# Substitutions in a nanobody against a Listeriaceae DUF3885 protein

The target was a DUF3885 domain-containing protein from Listeriaceae.

Target sequence: MSKSFETYFSHNFGKLQLEPPLFYHAPVGIRFELGDPAEMDEEIYFKRVNYRAKRLFQEIFEPSDLIYLVVDKDTDSIRRYLKNKNLKYSLSMDSNSRIILKCKIEDLRCIRMLQAILNVDLIRKPRLRGQCWFINTRTNIIFHAYDDRGLDIVGNEASLLRSLYTQYQDWILDYDRAQIDHYFIE

Starting nanobody, numbered sequentially along the chain: QVQLQESGGGLVQPGGSLRLSCAASGSPFFLLDLGWYRQDPGKGRELVALIDTAGDTDYAGSVKGRFTISRDNAKNTVYLEMSSLKPEDTAVYYCNAIIRYAPGTEDSFWGQGTQVTVSS

All structures and binding effects here are computed estimates, untested by experiment.

## P28A+F30R

In the nanobody's CDR1 loop, P28 rested against the target's P37–M40 loop, and F30 lay on the target's helical residues E42 and Y45. In simulations, P28A+F30R was predicted to bind less favorably than the parent sequence (the best design so far, here the starting one).

The variant had no reliable pose. Either substitution could have been responsible, since each removed a ring that packed against the target.

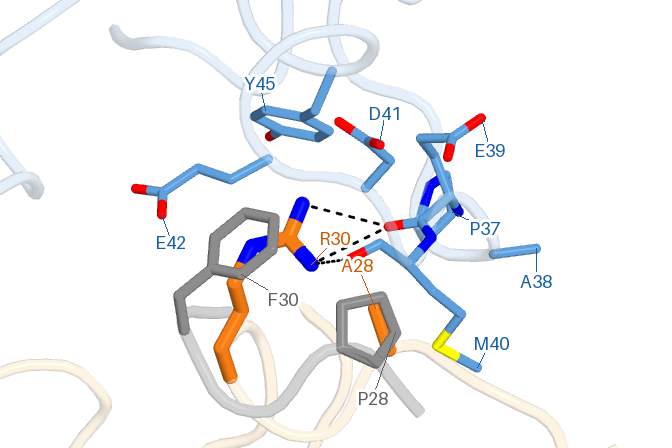
P28A+F30R beside target P37–E42 and Y45, with old side chains gray, new ones orange and target residues blue. Each close-up shows one of several predicted models, with close polar atoms joined by dashes; the discussion ignores those that don't recur across predictions.

## F30N

This substitution changed only the phenylalanine that contacted target E42 and Y45. It yielded a binder predicted to grip less firmly than the parent sequence.

The model could not place it confidently. Asparagine is small and polar, and probably could not cover the surface that the aromatic ring had.

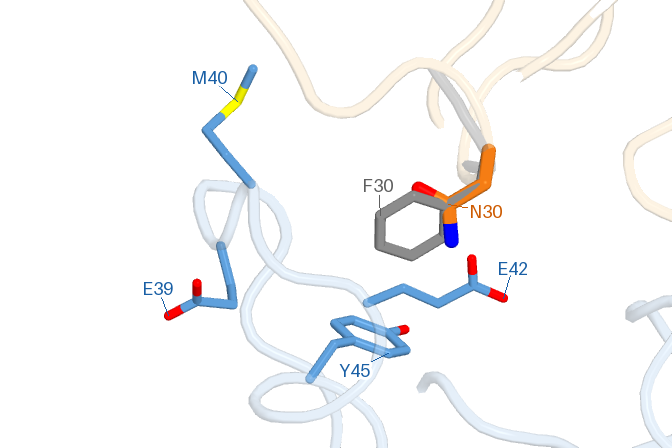
F30N laid onto the earlier pose, near target E39, M40, E42 and Y45.

## R100W

R100, in CDR3, lay against the target's R149. According to the model, R100W likely diminished binding.

No dependable pose emerged. Arginines can stack despite their like charges, and a bulky, rigid tryptophan may have fitted that space poorly.

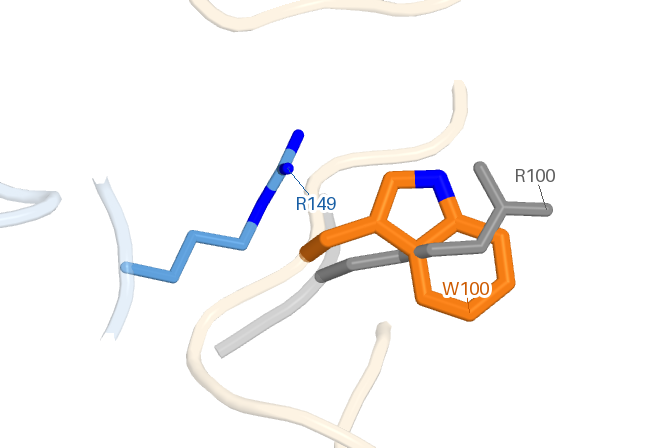
R100W beside target R149.

## S27T

S27, in CDR1, only grazed target P37 and M40. The computed comparison between S27T and the parent sequence was roughly a tie, and the parent was kept.

T27 brushed M40 alone, while the binder's P103 picked up a contact with target R31. The extra methyl group apparently mattered little at the edge of the interface.

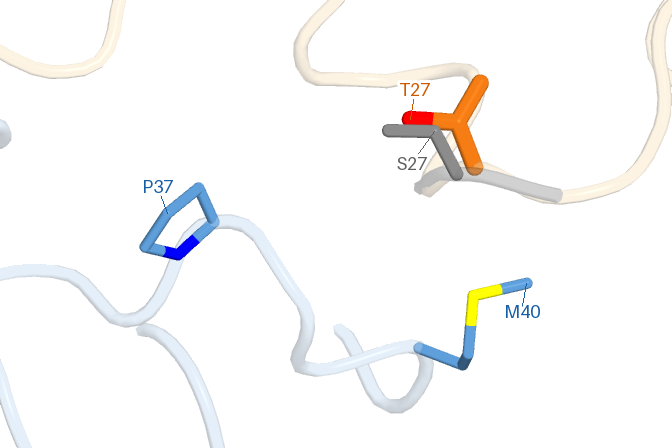
S27T near target P37 and M40.

## Y101F

Y101, in CDR3, packed against target P37. The predicted verdict on Y101F was essentially unchanged binding, so tyrosine stayed.

F101 touched target G35, P37 and R149. Nearby, the binder's P103 moved from target Y146 to Y175, and its T105 lost contact with Y175. The tyrosine hydroxyl seemed dispensable with the ring still in place.

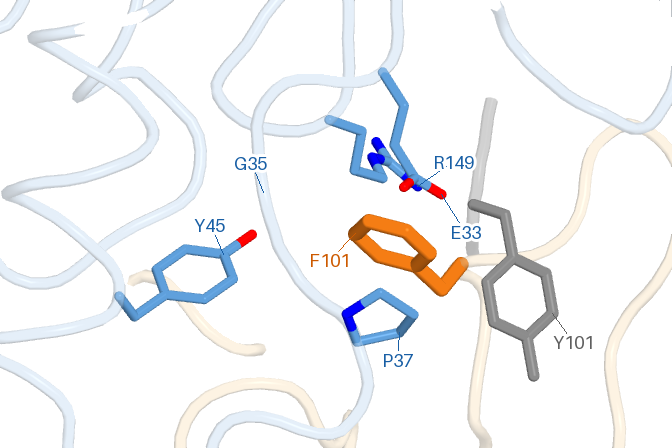
Y101F among target E33, G35, P37, Y45 and R149.

## P28Y+L31Y

P28 sat on the target's P37–M40 loop, and L31, also in CDR1, touched target P37 and Y45. Under P28Y+L31Y, the modeled interface became weaker.

The variant's placement was uncertain. The tyrosines may have crowded the site, or the loss of proline may have loosened CDR1, but their effects could not be separated.

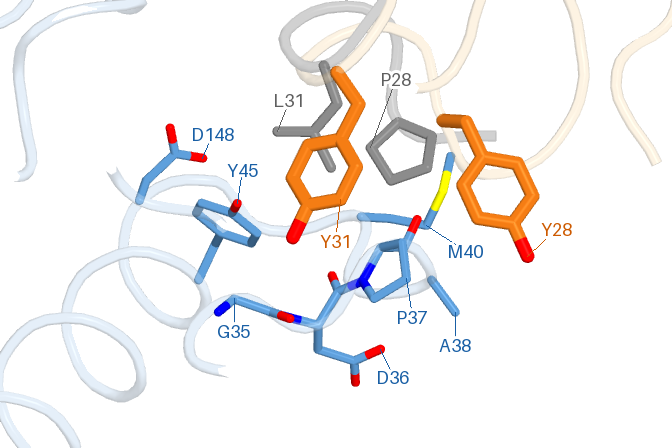
P28Y+L31Y laid onto the earlier pose, near target G35–A38, M40, Y45 and D148.

## F30P+T53S

F30 contacted target E42 and Y45, while T53, in CDR2, hydrogen-bonded to the backbone of target D121. The F30P+T53S variant was computed to bind less favorably than the parent sequence.

It settled into no convincing pose. Serine retains a hydroxyl, whereas proline removes the aromatic ring and constrains the backbone. That made F30P the likelier culprit, though neither was tested alone.

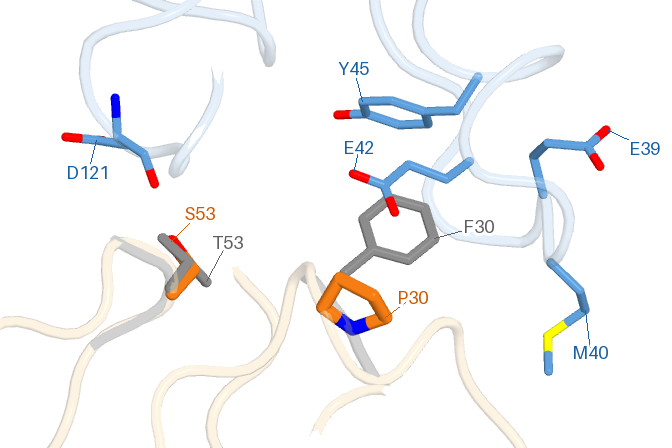
F30P+T53S laid onto the earlier pose, near target E39, M40, E42, Y45 and D121.

## P28N+D56F

P28 lay along target P37–M40, and D56, in CDR2, formed a salt bridge with target R129. P28N+D56F gave a binder expected to hold the target less firmly than the parent sequence.

Its pose was unresolved. The variant gave up both the proline and the charge that paired with R129, and either loss could have hurt.

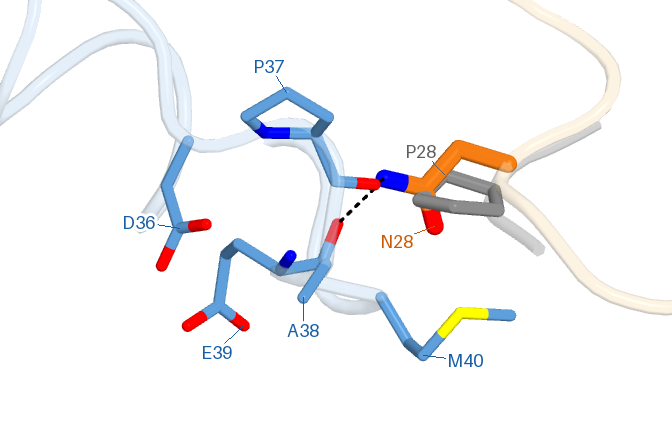
The P28N substitution beside target D36–M40.

## P28V

Here the proline against target P37–M40 was the only residue changed. The model suggested that P28V likely reduced binding.

No trustworthy pose was found. Valine is nonpolar and close to proline in size, so the ring's shape or its restraint on the backbone probably mattered more than hydrophobicity alone.

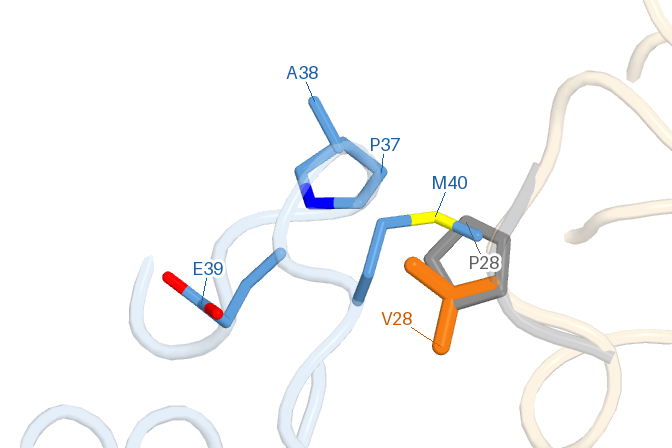
P28V laid onto the earlier pose, beside target P37–M40.

## L31K+I99K

L31 packed against target P37 and Y45, while I99, in CDR3, made only a glancing contact with P37. In predicted binding, L31K+I99K had the advantage, and it became the new parent sequence.

K31 formed a salt bridge with target D148, and K99 made no persistent contact. The binder's A54 gained a backbone hydrogen bond to target R127 but left L122, and its P28 lost contact with P37 and A38. Pairing a lysine with the acidic D148 was a plausible source of the gain, although neither substitution was isolated.

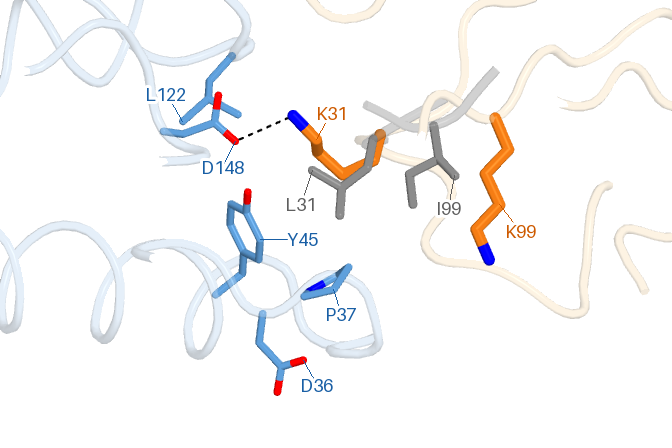
L31K+I99K with target D36, P37, Y45, L122 and D148.

## F30Q

In the new parent sequence, F30 still rested on target E42 and Y45. The computed verdict on F30Q was sharply reduced binding.

The model offered no secure placement. Glutamine reaches farther than asparagine but is also polar and lacks a ring, which suggested again that this patch suited a broad nonpolar face.

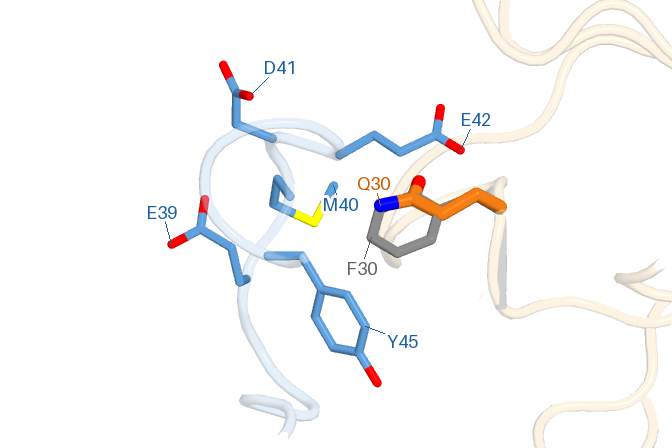
F30Q laid onto the earlier pose, near target E39–E42 and Y45.

## P28V

With the lysines present, P28 touched only target E39 and M40. Under P28V in this background, the predicted interface became much weaker.

Once more the pose was unreliable. Proline mattered even with its smaller footprint, consistent with a role in shaping CDR1.

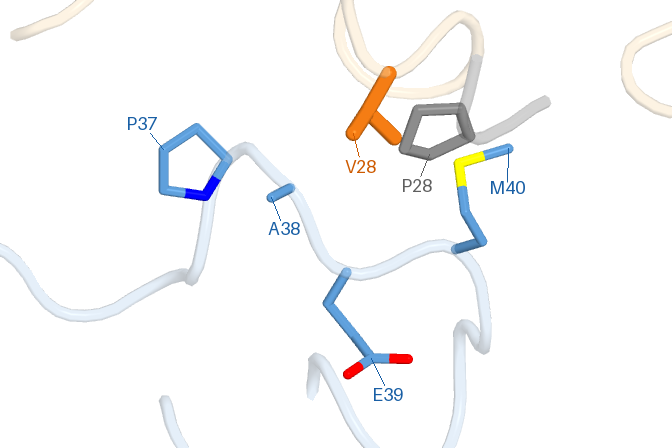
P28V beside target P37–M40.

## G26T+D56N

G26, in CDR1, had no lasting contact with the target, and D56 by then only skimmed target R129. In simulations, G26T+D56N was predicted to bind less favorably than the parent sequence.

Neither new residue made a stable contact, so the contacts explained little. Neutralizing D56 may have removed an attraction to R129, or replacing glycine may have strained the loop.

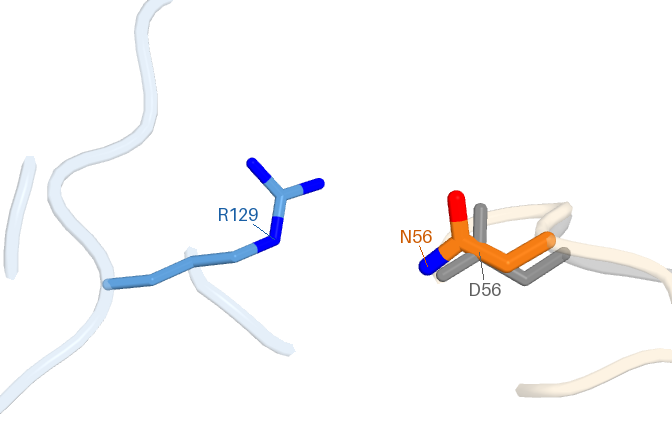
The D56N substitution near target R129.

## P28I

P28 contacted target E39 and M40 in the parent sequence. P28I yielded a binder predicted to grip far less firmly.

It could not be positioned with confidence. Like valine, isoleucine supplies nonpolar bulk without locking the backbone, and that apparently was not enough.

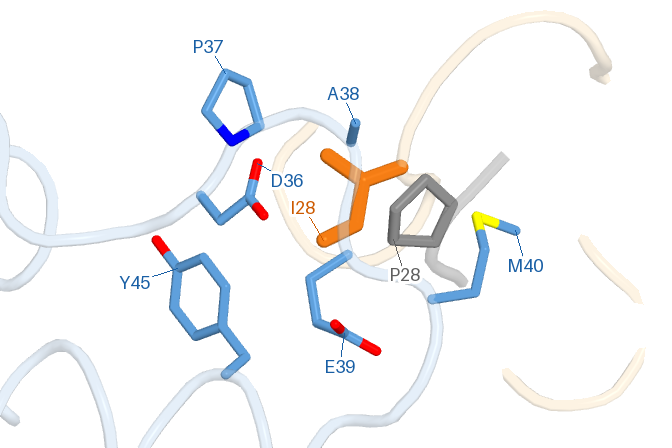
P28I beside target D36–M40 and Y45.

## P103Q

P103, in CDR3, had no consistent target contact in the parent sequence. According to the model, P103Q likely enhanced binding by a large margin, and it was carried forward.

Q103 packed against target Y175. Over in CDR1, P28 regained target P37 and A38, and F30 added D41. Glutamine's longer reach, or the release of proline's backbone constraint, may have let the whole nanobody seat more snugly.

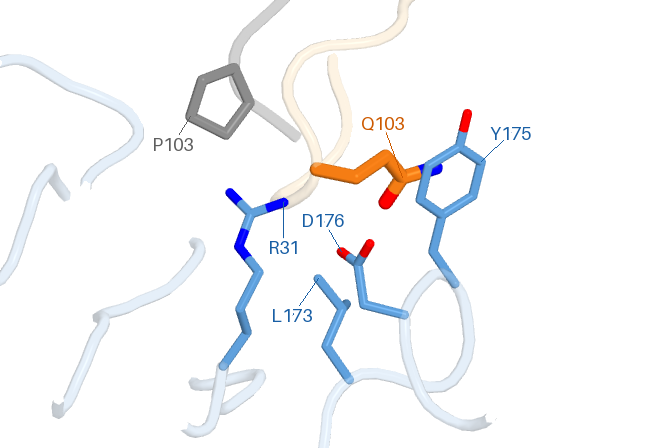
P103Q with target R31, L173, Y175 and D176, with the earlier binder laid onto the new pose.

## S27T

In the parent sequence containing Q103, S27 lightly touched target P37 and M40. The modeled comparison with S27T was about even, and serine was retained.

As before, T27 merely grazed M40, apparently adding no useful packing.

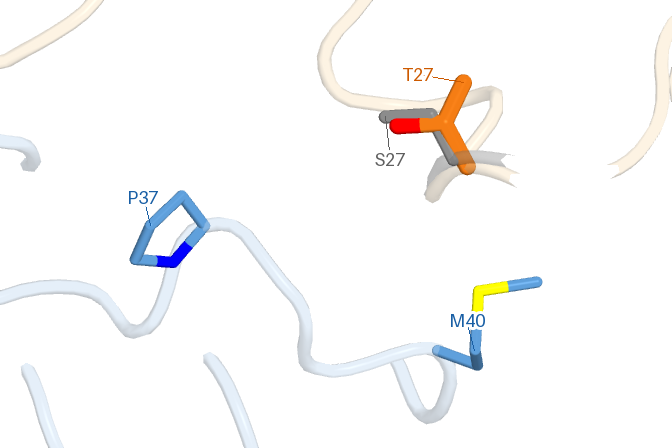
S27T near target P37 and M40.

## The final design and what the target wants

The best design carried L31K+I99K+P103Q. It had a confidently modeled interface and was predicted to bind far better than the starting nanobody.

Final sequence: QVQLQESGGGLVQPGGSLRLSCAASGSPFFKLDLGWYRQDPGKGRELVALIDTAGDTDYAGSVKGRFTISRDNAKNTVYLEMSSLKPEDTAVYYCNAIKRYAQGTEDSFWGQGTQVTVSS

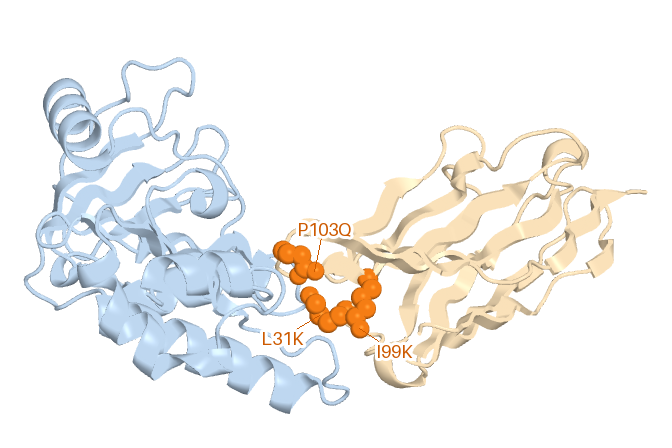
The final complex, with the target pale blue, the binder pale orange and the side chains that differ from the start as orange spheres.

The predictions favor a CDR1 with proline at 28, against the target's P37–M40 loop, and phenylalanine at 30, over target D41, E42 and Y45. They also favor the lysines at 31 and 99, tested only together. In the final model, K31 paired with target D148 and packed on Y45, despite lying near the like-charged R149. K99 lay against target P37 and hydrogen-bonded to its backbone.

In CDR3, the predictions favor arginine at 100, against target R149, and glutamine over proline at 103, against Y175. Between them, the small A102 touched target R149 and L173. In CDR2, T53 offered a hydrogen bond to the backbone of target D121, A54 packed on D121 and made a backbone hydrogen bond to R127, and the acidic D56 paired with R129. These CDR2 residues seem worth keeping, though none was changed alone.

S27T and Y101F made little predicted difference. The changes to avoid are branched side chains at 28, polar amides at 30 and tryptophan at 100. More broadly, every variant that replaced P28 or F30 lost predicted binding.